The target was uroporphyrinogen-III synthase from Campylobacter, an enzyme of tetrapyrrole biosynthesis. Its site combined a helix, a neighboring strand and several loops, presenting lysines and glutamates alongside aromatic side chains.

Target sequence: MEIYLLNSTPFEGVKNLILNELIFYDFKVNLDDFQALIITSKHALKALKRSKNPLNLNLRVYAVGENTAKEALNLGFKEVKFPKQFYANELFKEFKEELKECKCLYLRAKEIASTLDKDLLNFGVNLTQKIVYENVYKKSQLCLNHPCIIIFTSPSSVRNFLKNYTIKSQDKLVALGESTAKMLKNYENLFICPKQNLKECVEMAKNLIKSV

Starting 74-residue minibinder: DDDDDEDGGPPTLEGLAEILELIRRAIVDALRRLAAAPGSSGAKRRAIRNEIRRLMDSFAQTLRKYLELAAKQQ

Predicted starting complex, target first:
Amino acid sequence: MEIYLLNSTPFEGVKNLILNELIFYDFKVNLDDFQALIITSKHALKALKRSKNPLNLNLRVYAVGENTAKEALNLGFKEVKFPKQFYANELFKEFKEELKECKCLYLRAKEIASTLDKDLLNFGVNLTQKIVYENVYKKSQLCLNHPCIIIFTSPSSVRNFLKNYTIKSQDKLVALGESTAKMLKNYENLFICPKQNLKECVEMAKNLIKSV
Amino acid sequence: DDDDDEDGGPPTLEGLAEILELIRRAIVDALRRLAAAPGSSGAKRRAIRNEIRRLMDSFAQTLRKYLELAAKQQ
């Protein structure tokens, strides 16, 4: 039974099904003009690195969660904050008062799933937004061997999969988190990863093979 | 992980431990730079000490999150 992962991270015994493409934009920004950098995806930090804009590593980073925070630290940022729960609304709730005192830069995707931009502006934050990347659907020619195990890593991965693929009744579905699982609520063979990381999802999928 | 756009959900002990290790390495690097800085470089030494203070605060905040999560998972 094949395991398909809707992510590009390689794992032994797993086939990657890549249904998206990241388009990184050229942009110019002077980080010295700002007192806070808001980041909701590692892709925005990758876009910043690719852009060759001079880095101000003393700029305080407000990261949505641990993966984004780790990337900021790996780039050399000295002060990285992140909320207790890794959601954009939690970043807003926890940090809105201190962000209101700052000239803030939000490096973001063309499309965002949250209302963070509106919440910050409505609260009165001095916010500059730069669209620095885009995540677009990319059709794949890979034919799936059913029955299979399909690991969904985001709500967009579910939408992208269903554009050209069908979930069969004997297939097993693994969702990285609850937001992804909600997109799949009508399927009986749905399993939610208890820890929201790819390694645990892959281990769960491998264990499901053994139970078949 | 580099291609995973979803950062949502609860923290993990492993992820918080990785962040603590990154901050620890940054503190050690800053301490080495402070020790190597000439005594006549007062502004440079003050800047490095301020960096260390900010890193120590970040470490303490992250450690608190780690300990709170560990207690909840008991």
């Amino acid at each position: 039974m094949e395991i398909y992962l809707l992510n590009s991270t390689p794992f032994e015994g797993v086939k990657n099904l890549i249904l998206n493409e990241l388009i990184f934009y050229d942009f110019k920004v002077n980080l010295d003009d700002f007192q806070a950098l808001i980041i909701t995806s590692k892709h925005a930090l990758k876009a910043l690195k690719r852009s060759k804009n001079p880095l101000n590593l003393n700029l305080r980073v407000y990261a949505v969660g641990e993966n984004t925070a780790k990337e900021a630290l790996n780039l050399g940022f000295k002060e990285v904050k992140f909320p207790k729960q890794f959601y954009a609304n939690e970043l807003f709730k926890e940090f809105k008062e201190e962000l209101k005192e700052c000239k803030c830069l939000y490096l973001r995707a063309k499309e965002i799933a949250s209302t963070l931009d509106k919440d910050l502006l409505n609260f009165g934050v001095n916010l500059t937004q730069k669209i620095v990347y885009e995540n677009v659907y990319k059709k794949s020619q890979l034919c799936l061997n059913h029955p299979c195990i399909i690991i969904f890593t985001s709500p967009s991965s579910v939408r992208n999969f269903l554009k050209n693929y069908t979930i069969k009744s004997q297939d097993k579905l693994v969702a990285l988190g609850e937001s992804t699982a909600k997109m799949l609520k009508n399927y009986e063979n749905l399993f939610i990863c208890p820890k929201q990381n790819l390694k645990e999802c892959v281990e769960m999928a491998k264990n499901l093979i053994k139970s078949v | 992980d580099d291609d995973d756009d979803e950062d949502g959900g609860p923290p993990t002990l492993e992820g918080l431990a990785e962040i603590l290790e990154l901050i620890r390495r940054a503190i050690v690097d800053a301490l080495r730079r402070l020790a190597a800085a000439p005594g006549s470089s007062g502004a440079k030494r003050r800047a490095i000490r301020n960096e260390i203070r900010r890193l120590m605060d970040s470490f303490a905040q992250t450690l608190r999150k780690y300990l709170e999560l560990a207690a909840k998972q008991q």

All structures and binding outcomes described here were computed, not measured.

The binder met the target with an acidic N-terminal loop and two helices. Each variant was made from, and compared with, the best design so far, called the reference. Substitutions were always in the binder.

## Variant 1: positions 5 and 6

Asp5 to Asn and Glu6 to Tyr removed two charges from the loop, where Asp5 had grazed target Ser41 and Glu6 had rested on target Leu176. The predicted result was a large loss of binding relative to the reference. The variant could not be placed reliably on the target, so neither the lost charges nor the added ring could be singled out.

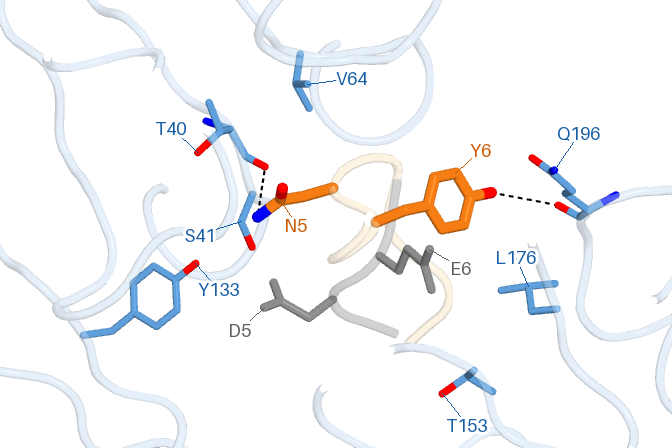
Glu6 to Tyr and Asp5 to Asn, with old side chains gray, new ones orange, and target residues including Ser41 and Leu176 blue. Each close-up shows one of several predicted models, with close polar atoms joined by dashes; a bond that most other predictions lack is treated as absent in the text.

## Variant 2: positions 11 and 15

Pro11 to Asn was paired with Gly15 to Ile. The loop proline had lain against target Phe86, and the glycine, in the first helix, had brushed target Glu66. The modelled hold became much looser, with no dependable binding position. Losing proline's rigidity or crowding the helix face could each have been responsible.

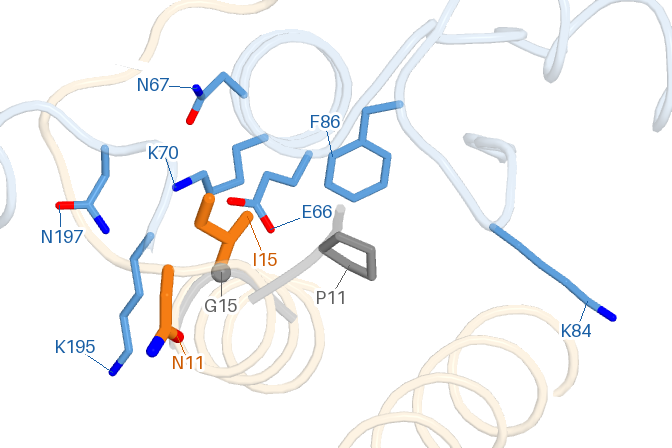
Pro11 to Asn and Gly15 to Ile, overlaid on the earlier pose, with target Glu66, Lys70 and Phe86.

## Variant 3: positions 4 and 9

Asp4 to Thr and Gly9 to Phe both altered the loop. Asp4 had skimmed target Lys42 and His43, while the Gly9 backbone had hydrogen-bonded to target Phe86 and Tyr87. Applied to the reference, the pair was predicted to disfavor binding. The binder shifted, leaving Thr4 near target Thr40 and Phe9 against target Gln196. The backbone bonds disappeared, suggesting that glycine's small size had allowed the close approach they needed.

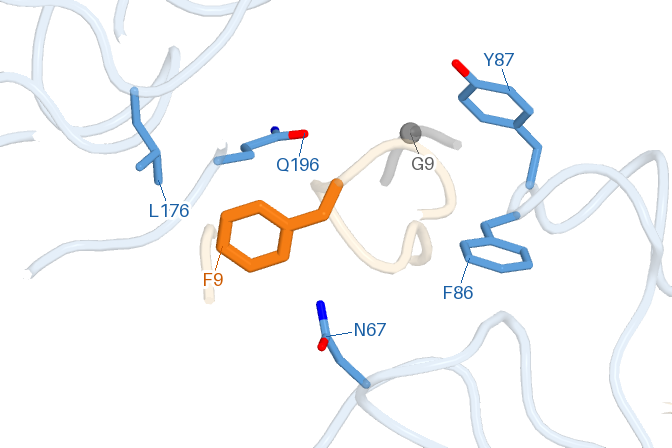
Gly9 to Phe, with target Phe86, Tyr87 and Gln196.

## Variant 4: positions 1 and 54

Asp1 to Asn accompanied Arg54 to Lys. Asp1 had no lasting partner, and Arg54, in the second helix, had hydrogen-bonded to target Asn58. Against the target, this variant was predicted to perform better than the reference, and both substitutions were carried forward. Asn1 remained free, while Lys54 bonded to the backbone of target Asn58. The smaller cationic group may have fitted better there, although its effect was not separated from that of the lost terminal acid.

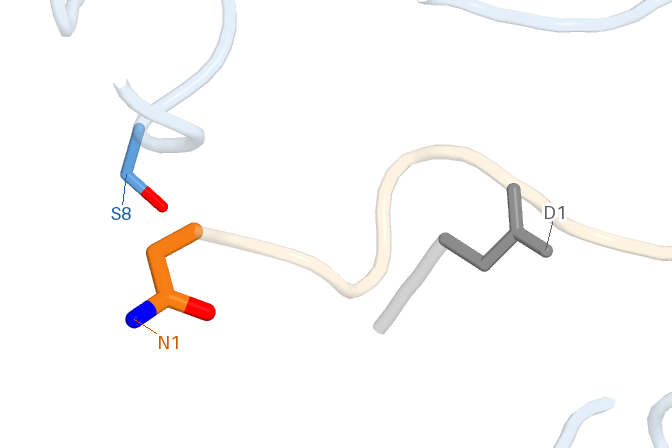
Asp1 to Asn, with target Ser8 and the old binder overlaid on the new pose.

## Variant 5: positions 5, 7 and 9

The substitutions were Asp5 to Ser, Asp7 to Thr and Gly9 to Tyr. Asp5 had lightly touched target Asn67 and Leu176. Asp7 had nestled against target Val64 and Gly65 and hydrogen-bonded to Asn67 and Thr68, while Gly9 had bonded to target Phe86 and Tyr87. Computed affinity weakened greatly, and no reliable pose emerged. Aspartate suits the exposed backbone amides at the start of a helix, so removing it together with the glycine plausibly released two anchors.

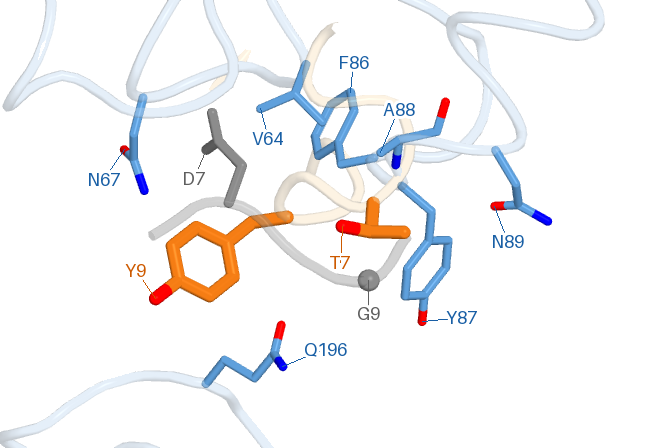
Asp7 to Thr and Gly9 to Tyr, overlaid on the earlier pose, with target Val64, Asn67, Phe86 and Tyr87.

## Variant 6: position 57

Asp57 to Asn neutralized a second-helix residue that had no persistent target contact. The predicted effect on binding was an improvement, and the variant became the reference. Asn57 found no steady partner either, but binder Lys54 now packed against target Glu79, and binder Ser58 bonded to the backbone of target Val80. Removing a negative charge may have eased repulsion from Glu79, letting the helix settle against the strand.

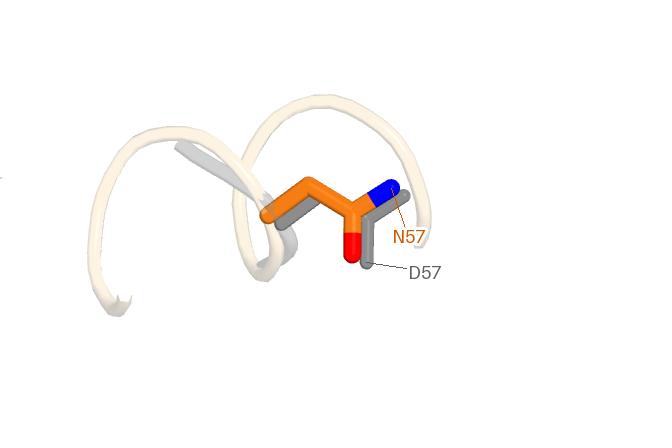
Asp57 to Asn, with no target residue close enough to draw.

## Variant 7: positions 2 and 22

Asp2 to Trp came with Leu22 to Gln. Asp2 had grazed target Ile112 and Ala113, and Leu22, in the first helix, had packed against target Lys70 and Leu73. When binding was modelled, the result was a large loss. The binder moved, placing Trp2 on target Leu198 and Gln22 on target Leu190, and binder Asp7 lost packing contacts. A polar amide probably suited the leucine's nonpolar patch poorly, though the tryptophan may also have contributed.

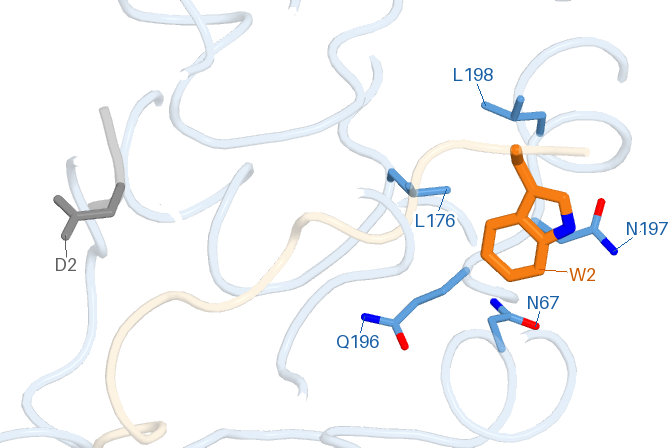
Asp2 to Trp, with target Leu176 and Leu198 and the old binder overlaid on the new pose.

## Variant 8: positions 1, 2 and 23

Asn1 to Asp and Asp2 to Glu were combined with Ile23 to Pro. The first two residues had made glancing contacts around target Ile112 and Ala113, and Ile23 had leaned on target Leu73. The predicted hold was looser. In a shifted pose, Asp1 only brushed target Asn7, Glu2 target Lys42 and His43, and Pro23 target Leu73. Proline lacks the amide hydrogen a helix needs, making it a likely but unproven cause.

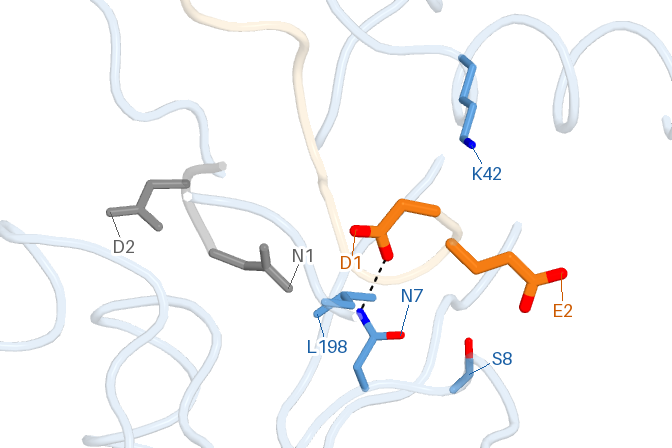
Asp2 to Glu and Asn1 to Asp, with target Asn7 and Lys42 and the old binder overlaid on the new pose.

## Variant 9: position 5

Asp5 to Glu lengthened a side chain that, in this reference, had touched and hydrogen-bonded to target Ser41. The substitution was computed to be about neutral for binding and was not kept. Glu5 reached target Leu176 and formed hydrogen bonds with target Thr153, Gly177, Ser179, Thr180 and Gln196, while binder Asp4 lost its bond to target Asn135. The new bonds may merely have repaid the lost ones and the cost of ordering a flexible loop.

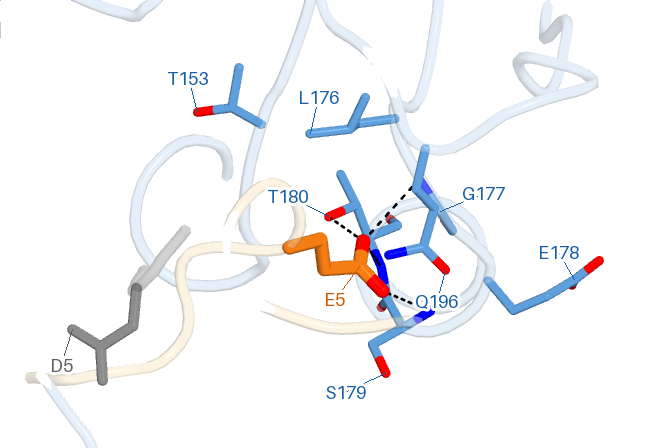
Asp5 to Glu, with target Thr153, Ser179 and Thr180 and the old binder overlaid on the new pose.

## Variant 10: positions 1, 5 and 11

Asn1 to Leu, Asp5 to Tyr and Pro11 to Gln were made together. Asn1 had hovered around target Ile112, Asp5 had bonded to target Ser41, and Pro11 had rested on target Phe86. The variant performed far worse than the reference in the prediction. Leu1 had no stable contact, Tyr5 lay against target Leu176, Gln196 and Leu198, and Gln11 engaged target Lys84 and Phe86. The second helix lost packing on target Glu79 and Phe82, which perhaps outweighed these gains.

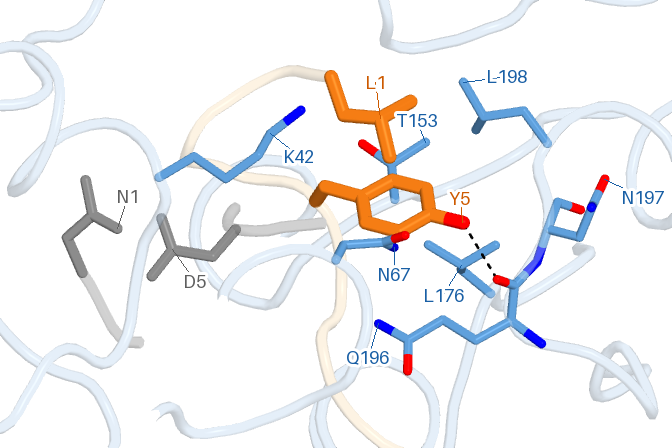
Asp5 to Tyr and Asn1 to Leu, with target Leu176, Gln196 and Leu198.

## Variant 11: positions 2, 61 and 72

Asp2 to Ser joined two second-helix substitutions, Gln61 to Met and Lys72 to Glu. Asp2 had skimmed target Ile112 and Ala113, Gln61 had packed against target Lys81, and Lys72 had no steady partner. Predicted affinity improved, and all three entered the reference. Ser2 stayed peripheral, Met61 covered both target Lys81 and Phe82, and Glu72 formed a salt bridge with target Lys84. Nonpolar contact with the ring and a complementary charge were both plausible benefits, but neither was tested alone.

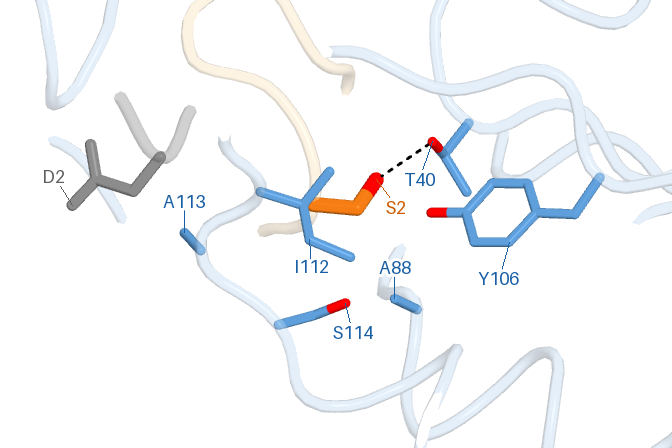
Asp2 to Ser, with target Ile112 and Ala113 and the old binder overlaid on the new pose.

## Variant 12: positions 5, 7 and 54

Asp5 to His, Asp7 to His and Lys54 to Asn replaced three charged residues. Asp5 had lain against target His43, Asp7 had hydrogen-bonded to target Glu66 and Asn67, and Lys54 had formed a salt bridge with target Glu79. The computed effect on binding was a large reduction. His5 only grazed target Tyr87 and Ser179, and His7 target Gln196. Asn54 still touched target Lys78 and Glu79 but could not pair charges. Losing polar anchors in both loop and helix probably explained the decline.

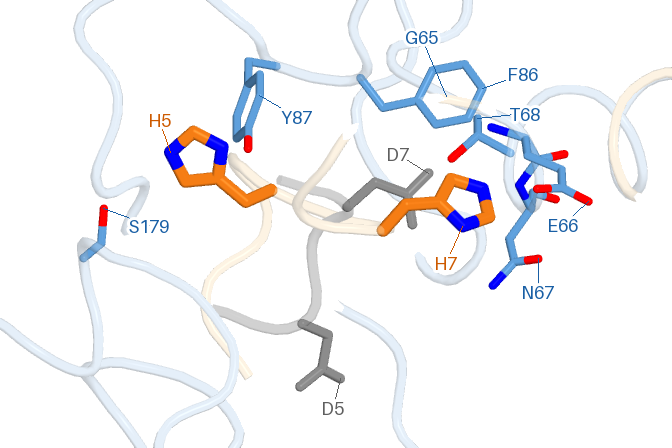
Asp7 to His and Asp5 to His, with target Glu66, Asn67, Tyr87 and Ser179.

## Variant 13: positions 1 and 14

Asn1 to Val was paired with Glu14 to Tyr. Asn1 had brushed target Ala113, and Glu14, in the first helix, had no lasting contact. Modelling of binding showed a loss relative to the reference. Val1 lightly touched target Asn7 and Thr9, and Tyr14 target Asn197. The bridge between binder Lys54 and target Glu79 disappeared, for reasons these faint contacts did not explain.

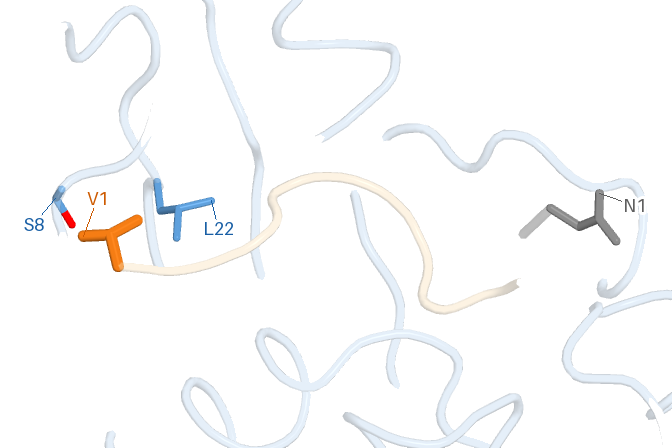
Asn1 to Val, with target Ser8 and Leu22 and the old binder overlaid on the new pose.

## Variant 14: position 54

Lys54 to Leu replaced a side chain that had packed against target Asn58, Lys78 and Glu79 and paired with the glutamate's charge. The predicted hold on the target became far looser. The binder adopted a different pose, with Leu54 against target Asn207 and Leu208. This single substitution suggested that the position needed a long, positively charged side chain, as both lysine and the original arginine had provided.

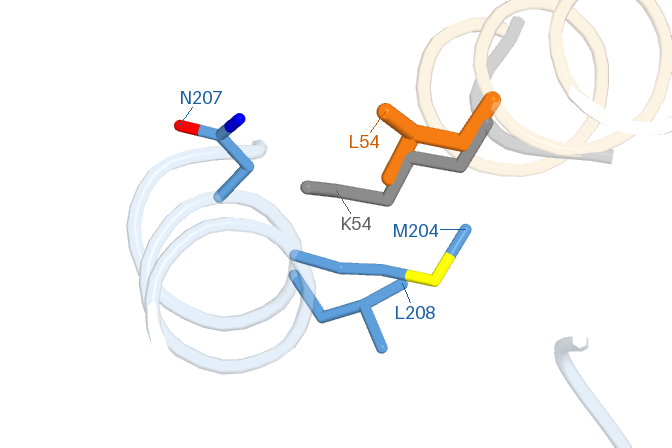
Lys54 to Leu, with target Met204, Asn207 and Leu208 and the old binder overlaid on the new pose.

## Variant 15: positions 2, 8 and 11

The loop received Ser2 to Asn, Gly8 to Val and Pro11 to Ile. Ser2 had skimmed target Glu111 through Ala113, Gly8 had grazed target Phe86, Tyr87 and Gln196, and Pro11 had rested on that same Phe86. The set was predicted to disfavor binding strongly. The Asn2 backbone bonded to target His43, Val8 met target Leu176 and Gln196, and Ile11 stayed on the ring. However, the pose shifted and binder Thr62 left target Phe82, possibly because the branched residues reshaped the loop.

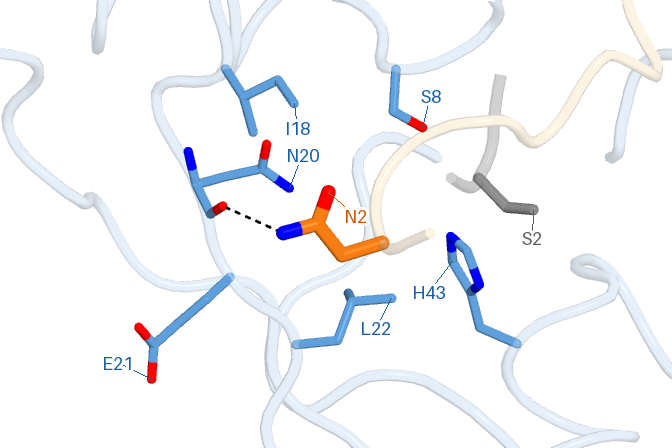
Ser2 to Asn, with target Asn20 and His43 and the old binder overlaid on the new pose.

## Variant 16: positions 1, 10 and 57

Asn1 to Met, Pro10 to Gln and Asn57 to His changed residues with only light contacts: Asn1 with target Ala113, Pro10 with target Gln85, Phe86 and Gln196, and Asn57 with target Glu79. The variant was predicted to perform worse than the reference. Met1 brushed target Asn7 and Thr9, Gln10 packed against target Gln85, and His57 grazed target Glu79 and Lys81. As the binder shifted, its Lys54 salt bridge and Met61 packing were lost, perhaps because the larger histidine disturbed the helix's fit.

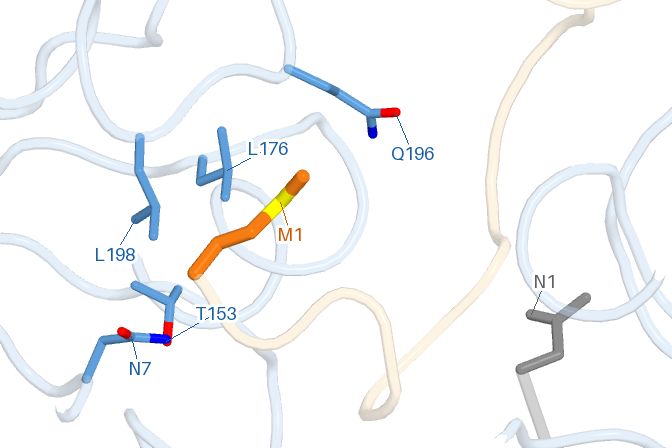
Asn1 to Met, with target Asn7, Thr153 and Leu176 and the old binder overlaid on the new pose.

## Variant 17: positions 11 and 22

Pro11 to Ala and Leu22 to Val trimmed two nonpolar residues, the first of which had touched target Phe86 and the second target Lys70 and Leu73. The pair weakened computed affinity. Ala11 kept its contact, but Val22 reached only Lys70, and binder Asp7 moved from target Gly65 and Asn67 to Leu176 and Thr180 as the pose shifted. Valine may have been too short to span the patch, and alanine may have loosened the loop.

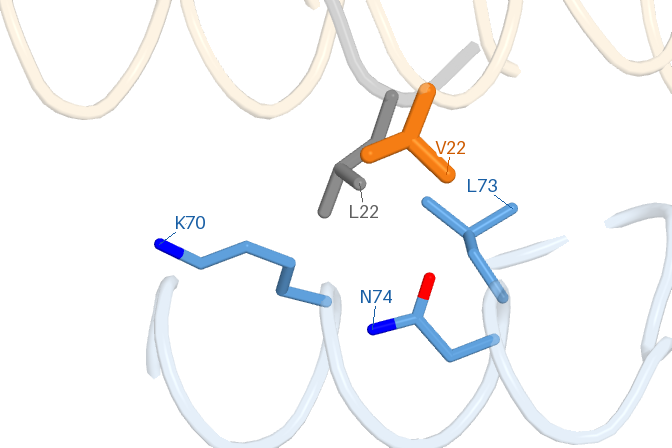
Leu22 to Val, with target Lys70, Leu73 and Asn74.

## What the predictions favored

The best design was variant 11, predicted to bind far better than the start. It carried Asp1 to Asn, Asp2 to Ser, Arg54 to Lys, Asp57 to Asn, Gln61 to Met and Lys72 to Glu.

Final sequence: NSDDDEDGGPPTLEGLAEILELIRRAIVDALRRLAAAPGSSGAKRRAIRNEIRKLMNSFAMTLRKYLELAAEQQ

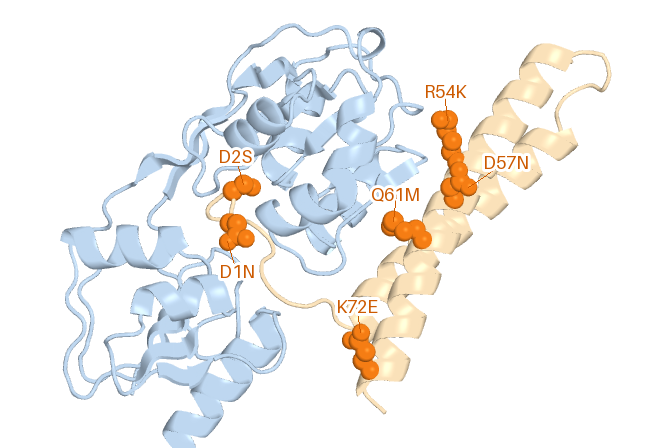
The final complex, with the target pale blue, the binder pale orange and side chains that differ from the start as orange spheres.

In the binder's loop, the predictions favored Asp7 for hydrogen bonds at target Glu66 and Asn67, with Gly9 and Pro11 against target Phe86. Position 5 accepted either acid. In the first helix, the favored design used aliphatic Leu16, Ile19, Leu22 and Ile23 to cover target Lys70, Leu73 and Phe82, while binder Glu18 paired with that lysine.

In the second helix, single substitutions gave the clearest evidence, favoring a positive Lys54 beside target Glu79 and a neutral Asn57 over an acid. Binder Ser58 bonded to the target backbone, binder Met61, Thr62 and Lys65 surrounded target Phe82, and binder Lys65 and Glu72 paired with target Glu94 and Lys84, respectively.

The predictions argued against removing the charge at position 54. Less certainly, because the substitutions came in groups, they disfavored replacing Asp7 or the loop's glycines and prolines, putting a shorter or polar residue at position 22, and introducing proline into the first helix. New contacts around target Leu176 and Gln196 did not bring better predicted binding.